Fitting an antibody to shikimate kinase

How does a binder grip a surface that is both charged and greasy? This site on bacterial shikimate kinase mixes lysine, arginine and tyrosine across helices, strands and loops. Covering a charge means replacing the water around it, while rings and hydrocarbon chains need close-fitting neighbors.

The target: MSRRPPAAPDPQADLGPSQGPIVLIGPMAAGKSHLAKYMARRYGYGYADSDSLIVQRHGQIPQLFEARGEDEFRRIEAETIAELLEDESLDDSILSLGGGAPMTASVKALLQHQMVAYLEIDERSVRRRLRRAGNRPMLKGDPVQRWRDLMAQRRDTYEALADIRLDASGNRPISRIAEDLHEEIQALRRQDAG

The starting antibody Fv: VH: QVQLQQSGAELMKPGASVKISCKATGYFSSIDIIEWVKQRPGHGLEWIGEIDLGEGETNYNEKFKGKATFTADTSSNTAYMQLSSLTSEDSAVYYCARTNYLYGLTFDYWGQGTSVTVSS VL: DIKMTQSPSSMYASLGERVTITCKASQDFYSVVSWFQQKPGKSPKTLIYRASNLADGVPSRFSGSGSGQDYSLTISSLEYEDMGIYYCLQYSPELNTFGSGTKLEIK

Here is the predicted structure of the unmutated complex.
Amino acid sequence: MSRRPPAAPDPQADLGPSQGPIVLIGPMAAGKSHLAKYMARRYGYGYADSDSLIVQRHGQIPQLFEARGEDEFRRIEAETIAELLEDESLDDSILSLGGGAPMTASVKALLQHQMVAYLEIDERSVRRRLRRAGNRPMLKGDPVQRWRDLMAQRRDTYEALADIRLDASGNRPISRIAEDLHEEIQALRRQDAG
Amino acid sequence: QVQLQQSGAELMKPGASVKISCKATGYFSSIDIIEWVKQRPGHGLEWIGEIDLGEGETNYNEKFKGKATFTADTSSNTAYMQLSSLTSEDSAVYYCARTNYLYGLTFDYWGQGTSVTVSS
Amino acid sequence: DIKMTQSPSSMYASLGERVTITCKASQDFYSVVSWFQQKPGKSPKTLIYRASNLADGVPSRFSGSGSGQDYSLTISSLEYEDMGIYYCLQYSPELNTFGSGTKLEIK
């Protein structure tokens, strides 16, 4: 099944290999999908989501996790991410990863060679967003406590991997976060070129 | 592969409401958007708005706020548009289309259209 | 307020002729502009996305170009099957705006 349109001419193709996908990491409820969609609409970036491709190939993630276990899921996830990072049609794309993906050693190694943006969010903002989205099926029990526990495990890794850090806390307009990301991408690409 | 199948033609009375469905079959993901477009006979295409199949987030053309309401059933990959308080100006063919952010594909598949006729 | 000014509104051209249709955007959209073909009684079909990328299954005689506010669709050598109405679309976070359309007929 084709997942690639014909390759787009990159308007900045003369900038060289540093034009690969920009990898977006961060916790659930940070708004990675919303930001990536905004980047695509406003600035013409492509957009890919590793979880979406896993679902396409293997079915829903909770069922996959239940049937095959976490180790096999993480192997499938890492293979999927590696494929997406090698896909030249995703140059100048935002590649969104699942929140746990950067914890896997092989994924960390792949990310050392990519521009990585970490979308941060504080607990107060998460609490507000989870109230608004109260029917999200992947959050069980006390969803804020679950989020907090995951962040305690993951924050250091997100921060260590990030070339760009963005704050989605509060009511910051998505347009401002997107502008900051776009400017940081351009700045880092100019450094590599020059 | 990906197909968008819309509900059948509707003959409606002024003042009534109608609900049009758009069922996606084939590959769809939580990042896909269903776009809604109006085309009156002899006229061009007019964007009504969109709904995110994953999170249900909606975005409406201001002209259609209060006229159109979008919903979605993510378990069946079906989007719905309800048109309220129908008038003759609402007589048109209504299309759904998909926007898939994977590789930046906008309006890449279109439904067959649903004709709505509002009679006097 | 976002507008797409499409021209011409209609045209006649001969088989084999080079045809160009233009759209002018009211502001810079970073080339997030698409082109569609609609044949009578049919749904629109996507030809070009992100200004210059050819959609799957679209003949190579179609091409898109432009940046900033000015965009064009070109058919390098017109064929009979190319008759129809062509639309541009500006795609943005707030509003998607179609051009008014260009009816292409063959002499």

H: and L: mark the antibody's heavy and light chains, each numbered sequentially; unprefixed residues belong to the target. Every structure and outcome here is a model's prediction, untested by experiment. Each mutant is built on the baseline, the best design so far.

Problem: H:Tyr101, in CDR-H3, lies against Lys37, Ala40 and Tyr47 and hydrogen-bonds to Arg41 and the Tyr47 backbone. Framework residue L:Tyr49 has no steady contact. How does binding compare after H:Y101S and L:Y49L?

Solution: It is predicted to be worse, and the model cannot place the mutant reliably. Losing the well-connected H:Tyr101 ring is the likelier cause, though neither swap is isolated.

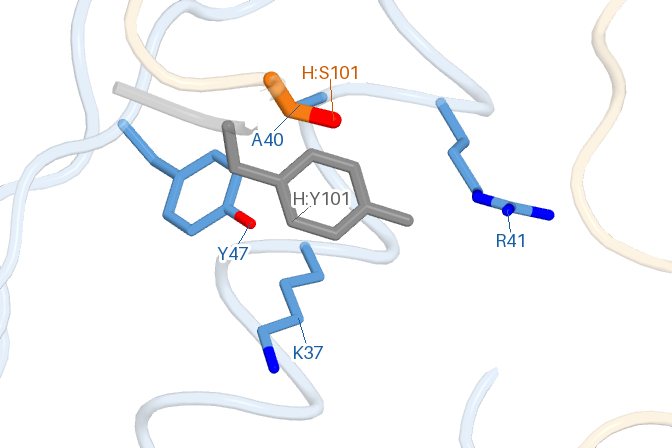
H:Y101S near Lys37, Ala40, Arg41 and Tyr47, with the old side chain gray, the new one orange and target residues blue. Here and below, any dashes link polar atoms that lie close in one sampled model; the text counts only contacts that most of the models share.

Problem: H:Asp52 in CDR-H2 forms a salt bridge with Lys37, H:Leu102 rests on Ala48, and L:Leu54 has no lasting contact. Do H:D52T, H:L102D and L:L54I compromise binding?

Solution: Yes, severely, in the prediction, and the pose becomes uncertain. Removing a charge partner and charging a nonpolar contact could both hurt.

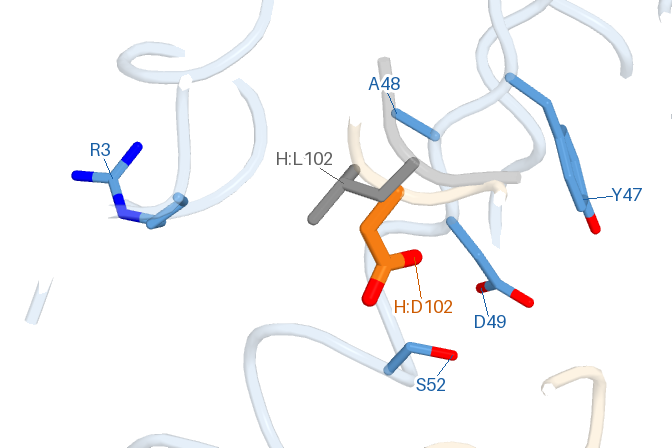
H:L102D laid onto the earlier pose, near Tyr47, Ala48 and Asp49.

Problem: H:Tyr101 and the CDR-L3 residues L:Tyr91 and L:Ser92 all hydrogen-bond to Arg41. With H:Y101R, L:Y91R and L:S92G, should we expect improvement?

Solution: No, expect a decline, with no dependable binding geometry. The new arginines probably face repulsion from Lys37 and Arg41.

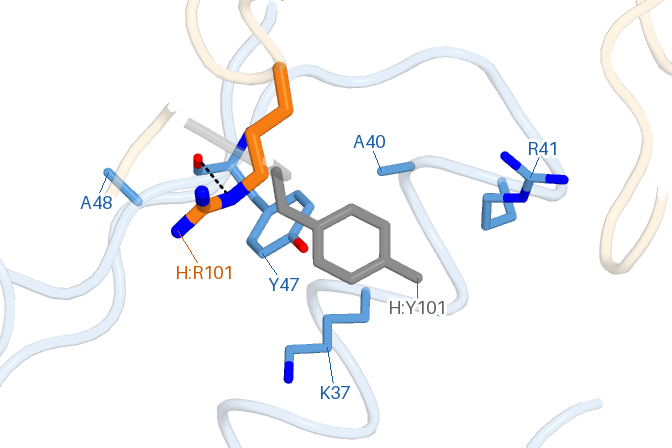
H:Y101R near Lys37, Arg41 and Tyr47.

Problem: H:Ser29 grazes Ser52, H:Asn59 grazes Arg41, and the L:Ser92 backbone bonds to Arg41. Which way does affinity move with H:S29D, H:N59G and L:S92F?

Solution: Predicted affinity falls steeply, and the docking is unreliable. A bulky phenylalanine might crowd Arg41, but the contacts cannot single out a cause.

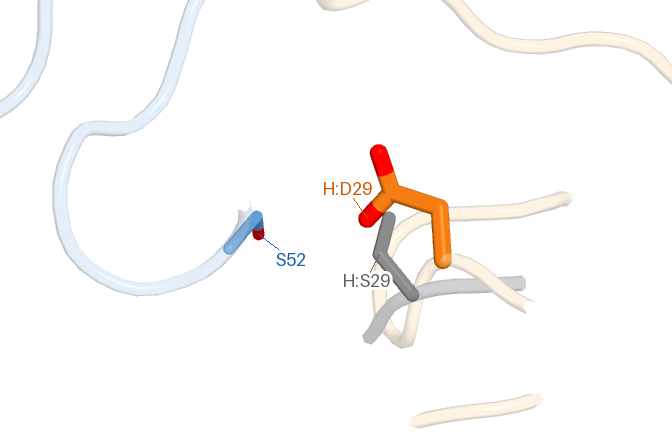
H:S29D laid onto the earlier pose, near Ser52.

Problem: H:Leu102 covers Ala48 on a target strand. Is H:L102D alone an upgrade?

Solution: No, it is a large predicted downgrade, again without a trustworthy pose. This swap alone could account for the earlier triple mutant's decline. A carboxylate likely sheds water here without gaining a partner, and nearby Asp49 may repel it.

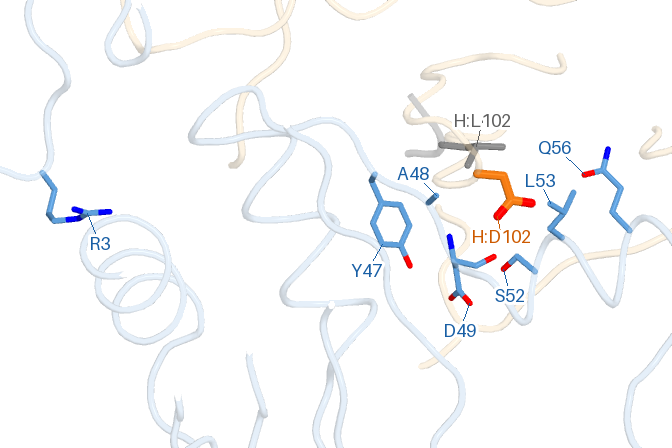
H:L102D near Tyr47, Ala48 and Asp49.

Problem: Neither H:Gly104 in CDR-H3 nor L:Ser31 in CDR-L1 touches the target consistently. How does binding compare after H:G104Y and L:S31K?

Solution: It is predicted to be better, and this becomes the baseline. The pose shifts and H:Glu55 loses its salt bridge to Arg136. Neither new residue makes steady contact, so the contacts leave the gain unexplained.

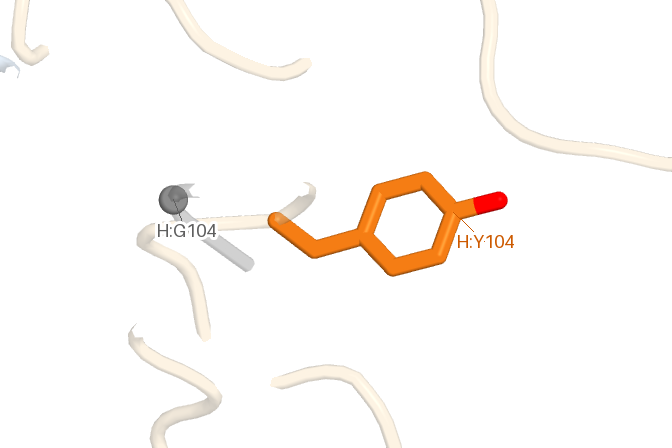
H:G104Y with the old binder laid onto the new pose and no target residue close enough to draw.

Problem: H:Thr99, at the base of CDR-H3, only brushes Arg41. Does H:T99L compromise binding?

Solution: No, the model favors it, and it is carried forward. Leucine also touches Arg41 only lightly, so the contacts say little; it may fill space or support the loop better.

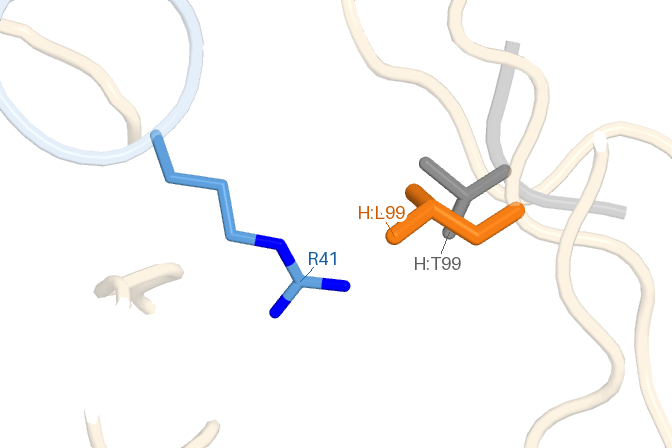
H:T99L beside Arg41.

Problem: H:Ile33 in CDR-H1 sits at the fringe of Arg41. Should we expect H:I33D to help?

Solution: Yes, improvement is expected, and the swap joins the baseline. Aspartate forms salt bridges with Lys37 and Arg41, while H:Glu35 loses its bridge to Arg41. An acid serving both helix charges at once likely explains the gain.

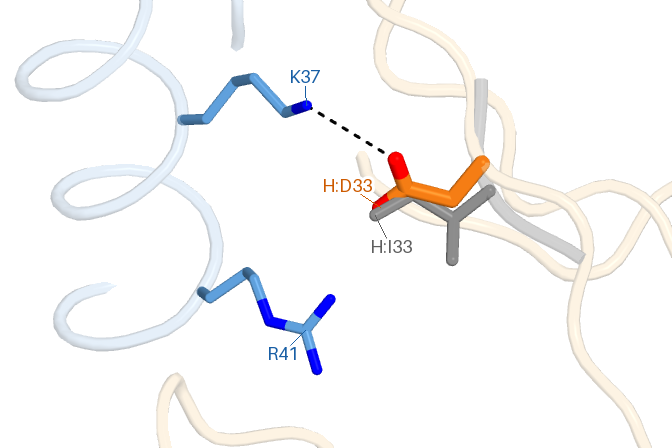
H:I33D with Lys37 and Arg41.

Problem: H:Ile31 touches Tyr47 and bonds to Lys37 through its backbone, H:Leu105 lies against Ala40 and Arg41, and H:Thr106 has no regular contact. Where does affinity go with H:I31L, H:L105P and H:T106N?

Solution: Upward, the model predicts, and all three are kept. H:Leu31 adds contact with Asp49, H:Pro105 retains its predecessor's partners, and H:Asn106 stays clear. L:Val32 now meets Arg41, and hydrogen bonds from L:Tyr91 and L:Ser92 rearrange around it. Proline may stiffen CDR-H3, but the credit cannot be divided.

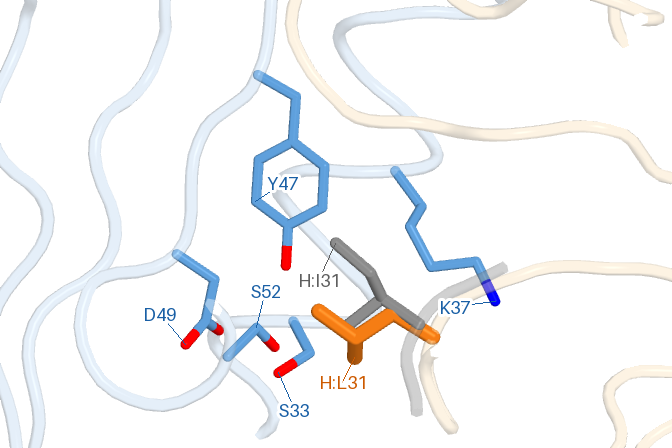
H:I31L near Lys37, Tyr47 and Asp49.

Problem: H:Tyr27 leans on Gln56, and H:Asp52 pairs with Lys37. Are H:Y27F and H:D52E an upgrade?

Solution: No, a predicted sidegrade, so the baseline stays. Both contacts survive, suggesting that the ring and the negative charge matter more than the hydroxyl or exact reach.

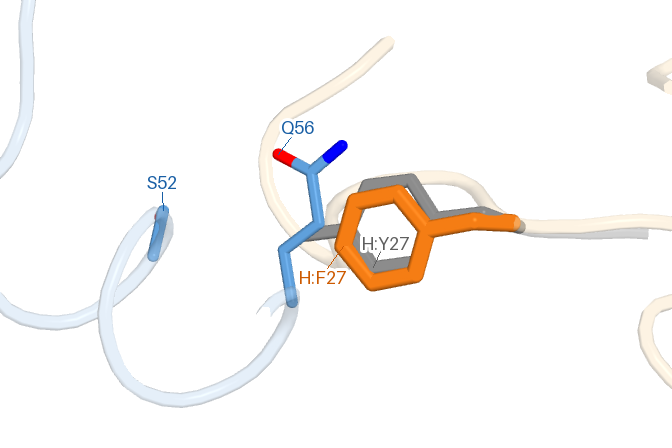
H:Y27F near Ser52 and Gln56.

Problem: L:Tyr30 in CDR-L1 rests against Arg42 and Tyr43. How does binding compare after L:Y30R?

Solution: It is predicted to be comparable, and the baseline stands. Arginine keeps Tyr43 but loses Arg42, and H:Tyr27 leaves Gln56. These outer contacts appear forgiving.

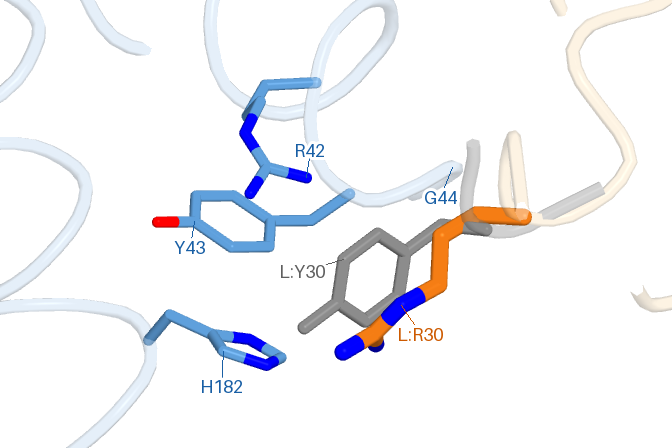
L:Y30R near Arg42 and Tyr43.

Problem: H:Tyr103 touches Ser89 and shares a backbone hydrogen bond with Tyr47. Does H:Y103F compromise binding?

Solution: No, predicted binding matches the baseline, which we retain. Both interactions persist, presumably because neither needs the hydroxyl, while H:Leu102 moves from Ala48 to Tyr47.

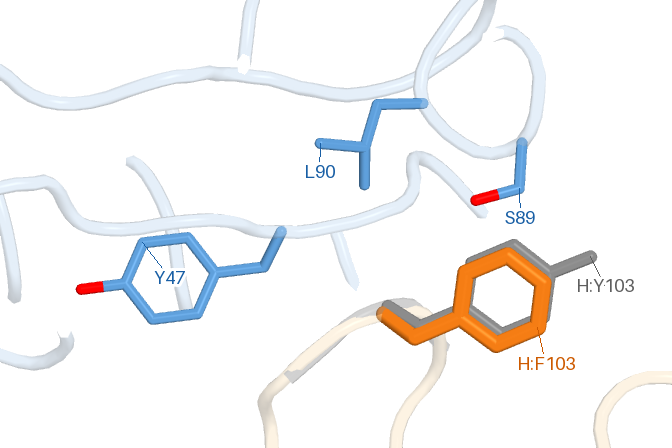
H:Y103F near Tyr47, Ser89 and Leu90.

Problem: H:Leu31 contacts Lys37, Tyr47 and Asp49; H:Asp33 bridges Lys37 and Arg41; L:Tyr91 lies against Arg41 and bonds to it through its backbone. Should we expect improvement from H:L31N, H:D33E and L:Y91L?

Solution: No, expect no meaningful change; none is adopted. Asparagine hydrogen-bonds to Tyr47 and Asp49, glutamate preserves both salt bridges, and leucine still covers Arg41 without the backbone bond. Gains and losses may cancel.

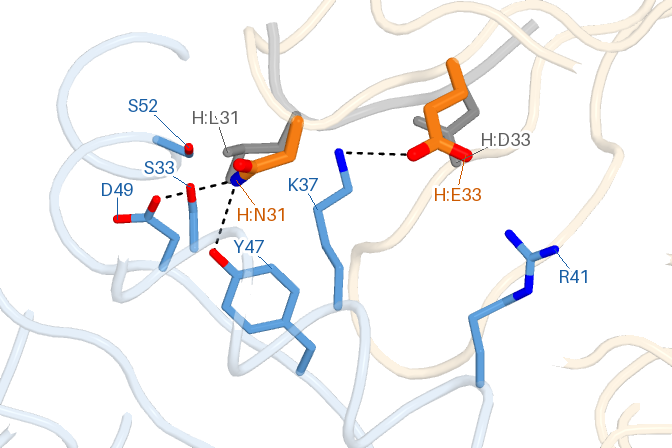
H:L31N and H:D33E near Lys37, Arg41, Tyr47 and Asp49.

Problem: H:Glu55 in CDR-H2 now only skims Arg136. Which way does H:E55W move affinity?

Solution: Predicted affinity stays put, as does the baseline. Tryptophan merely brushes Ser33, apparently finding little to grip. Elsewhere, H:Glu35 regains Arg41 while the Gln56 and Ala48 contacts lapse.

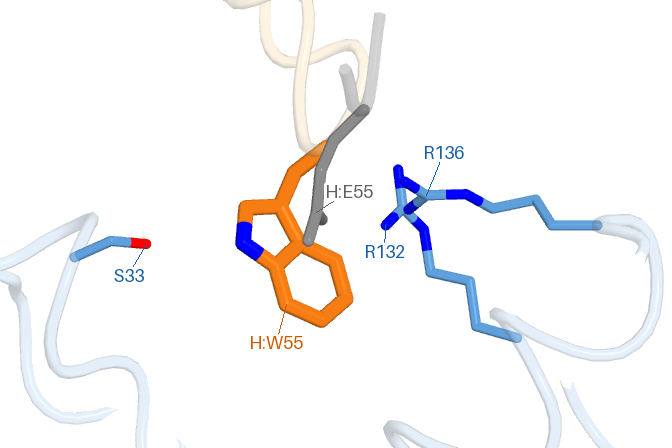
H:E55W near Ser33, Arg132 and Arg136.

Problem: H:Leu31 lies against Tyr47 and Asp49, its backbone bonded to Lys37. Is H:L31A an upgrade?

Solution: No, the model calls it a sidegrade, and leucine stays. Alanine loses Asp49 but keeps Tyr47 and the backbone bond. With asparagine also tolerated, the backbone seems to matter more than the side chain.

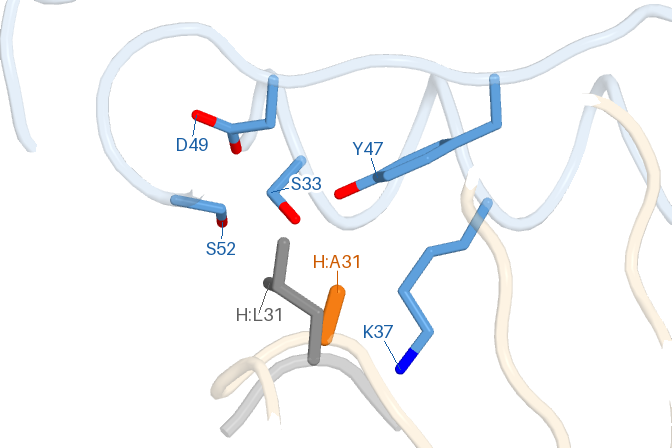
H:L31A near Lys37, Tyr47 and Asp49.

Problem: L:Lys31 has no persistent target contact. How does binding compare after L:K31N?

Solution: It is modelled as comparable, leaving the baseline unchanged. Asparagine makes no steady contact either. The lysine seems dispensable, hinting that H:G104Y drove their shared gain, though it was never tried alone.

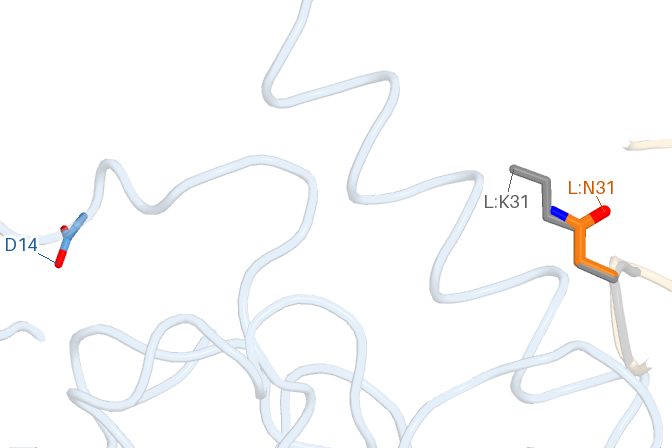
L:K31N with Asp14.

The best design carries H:I31L, H:I33D, H:T99L, H:G104Y, H:L105P, H:T106N and L:S31K. It is predicted to bind far better than the start, with a confidently modelled interface in which H:Tyr104 now lies against Tyr45 and Gly46.

Its sequence: VH: QVQLQQSGAELMKPGASVKISCKATGYFSSLDDIEWVKQRPGHGLEWIGEIDLGEGETNYNEKFKGKATFTADTSSNTAYMQLSSLTSEDSAVYYCARLNYLYYPNFDYWGQGTSVTVSS VL: DIKMTQSPSSMYASLGERVTITCKASQDFYKVVSWFQQKPGKSPKTLIYRASNLADGVPSRFSGSGSGQDYSLTISSLEYEDMGIYYCLQYSPELNTFGSGTKLEIK

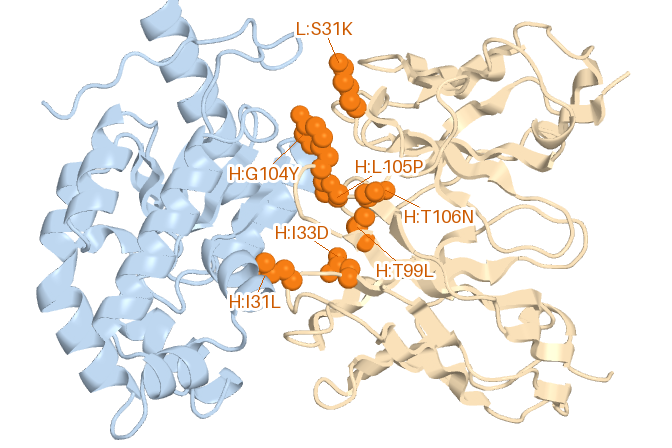
The final complex, target pale blue and binder pale orange, with side chains that differ from the start as orange spheres.

What does this target want? The predictions favor a binder built around Lys37 and Arg41. Acids at H:33, H:50 and H:52 meet those charges, and glutamate can stand in for aspartate at H:33 and H:52. H:Leu99, H:Tyr101, H:Pro105 and CDR-L3 enclose Arg41 with nonpolar surface and hydrogen bonds. Along the neighboring strand, the model favors leucine at H:102, accepts either aromatic tried at H:103, and keeps tyrosine at H:104.

H:31, H:55, L:30 and L:31 look more permissive. Avoid aspartate at H:102, and be wary of removing the H:101 ring, adding positive charge beside Arg41 or putting bulk at L:92, although those three warnings come only from combined swaps.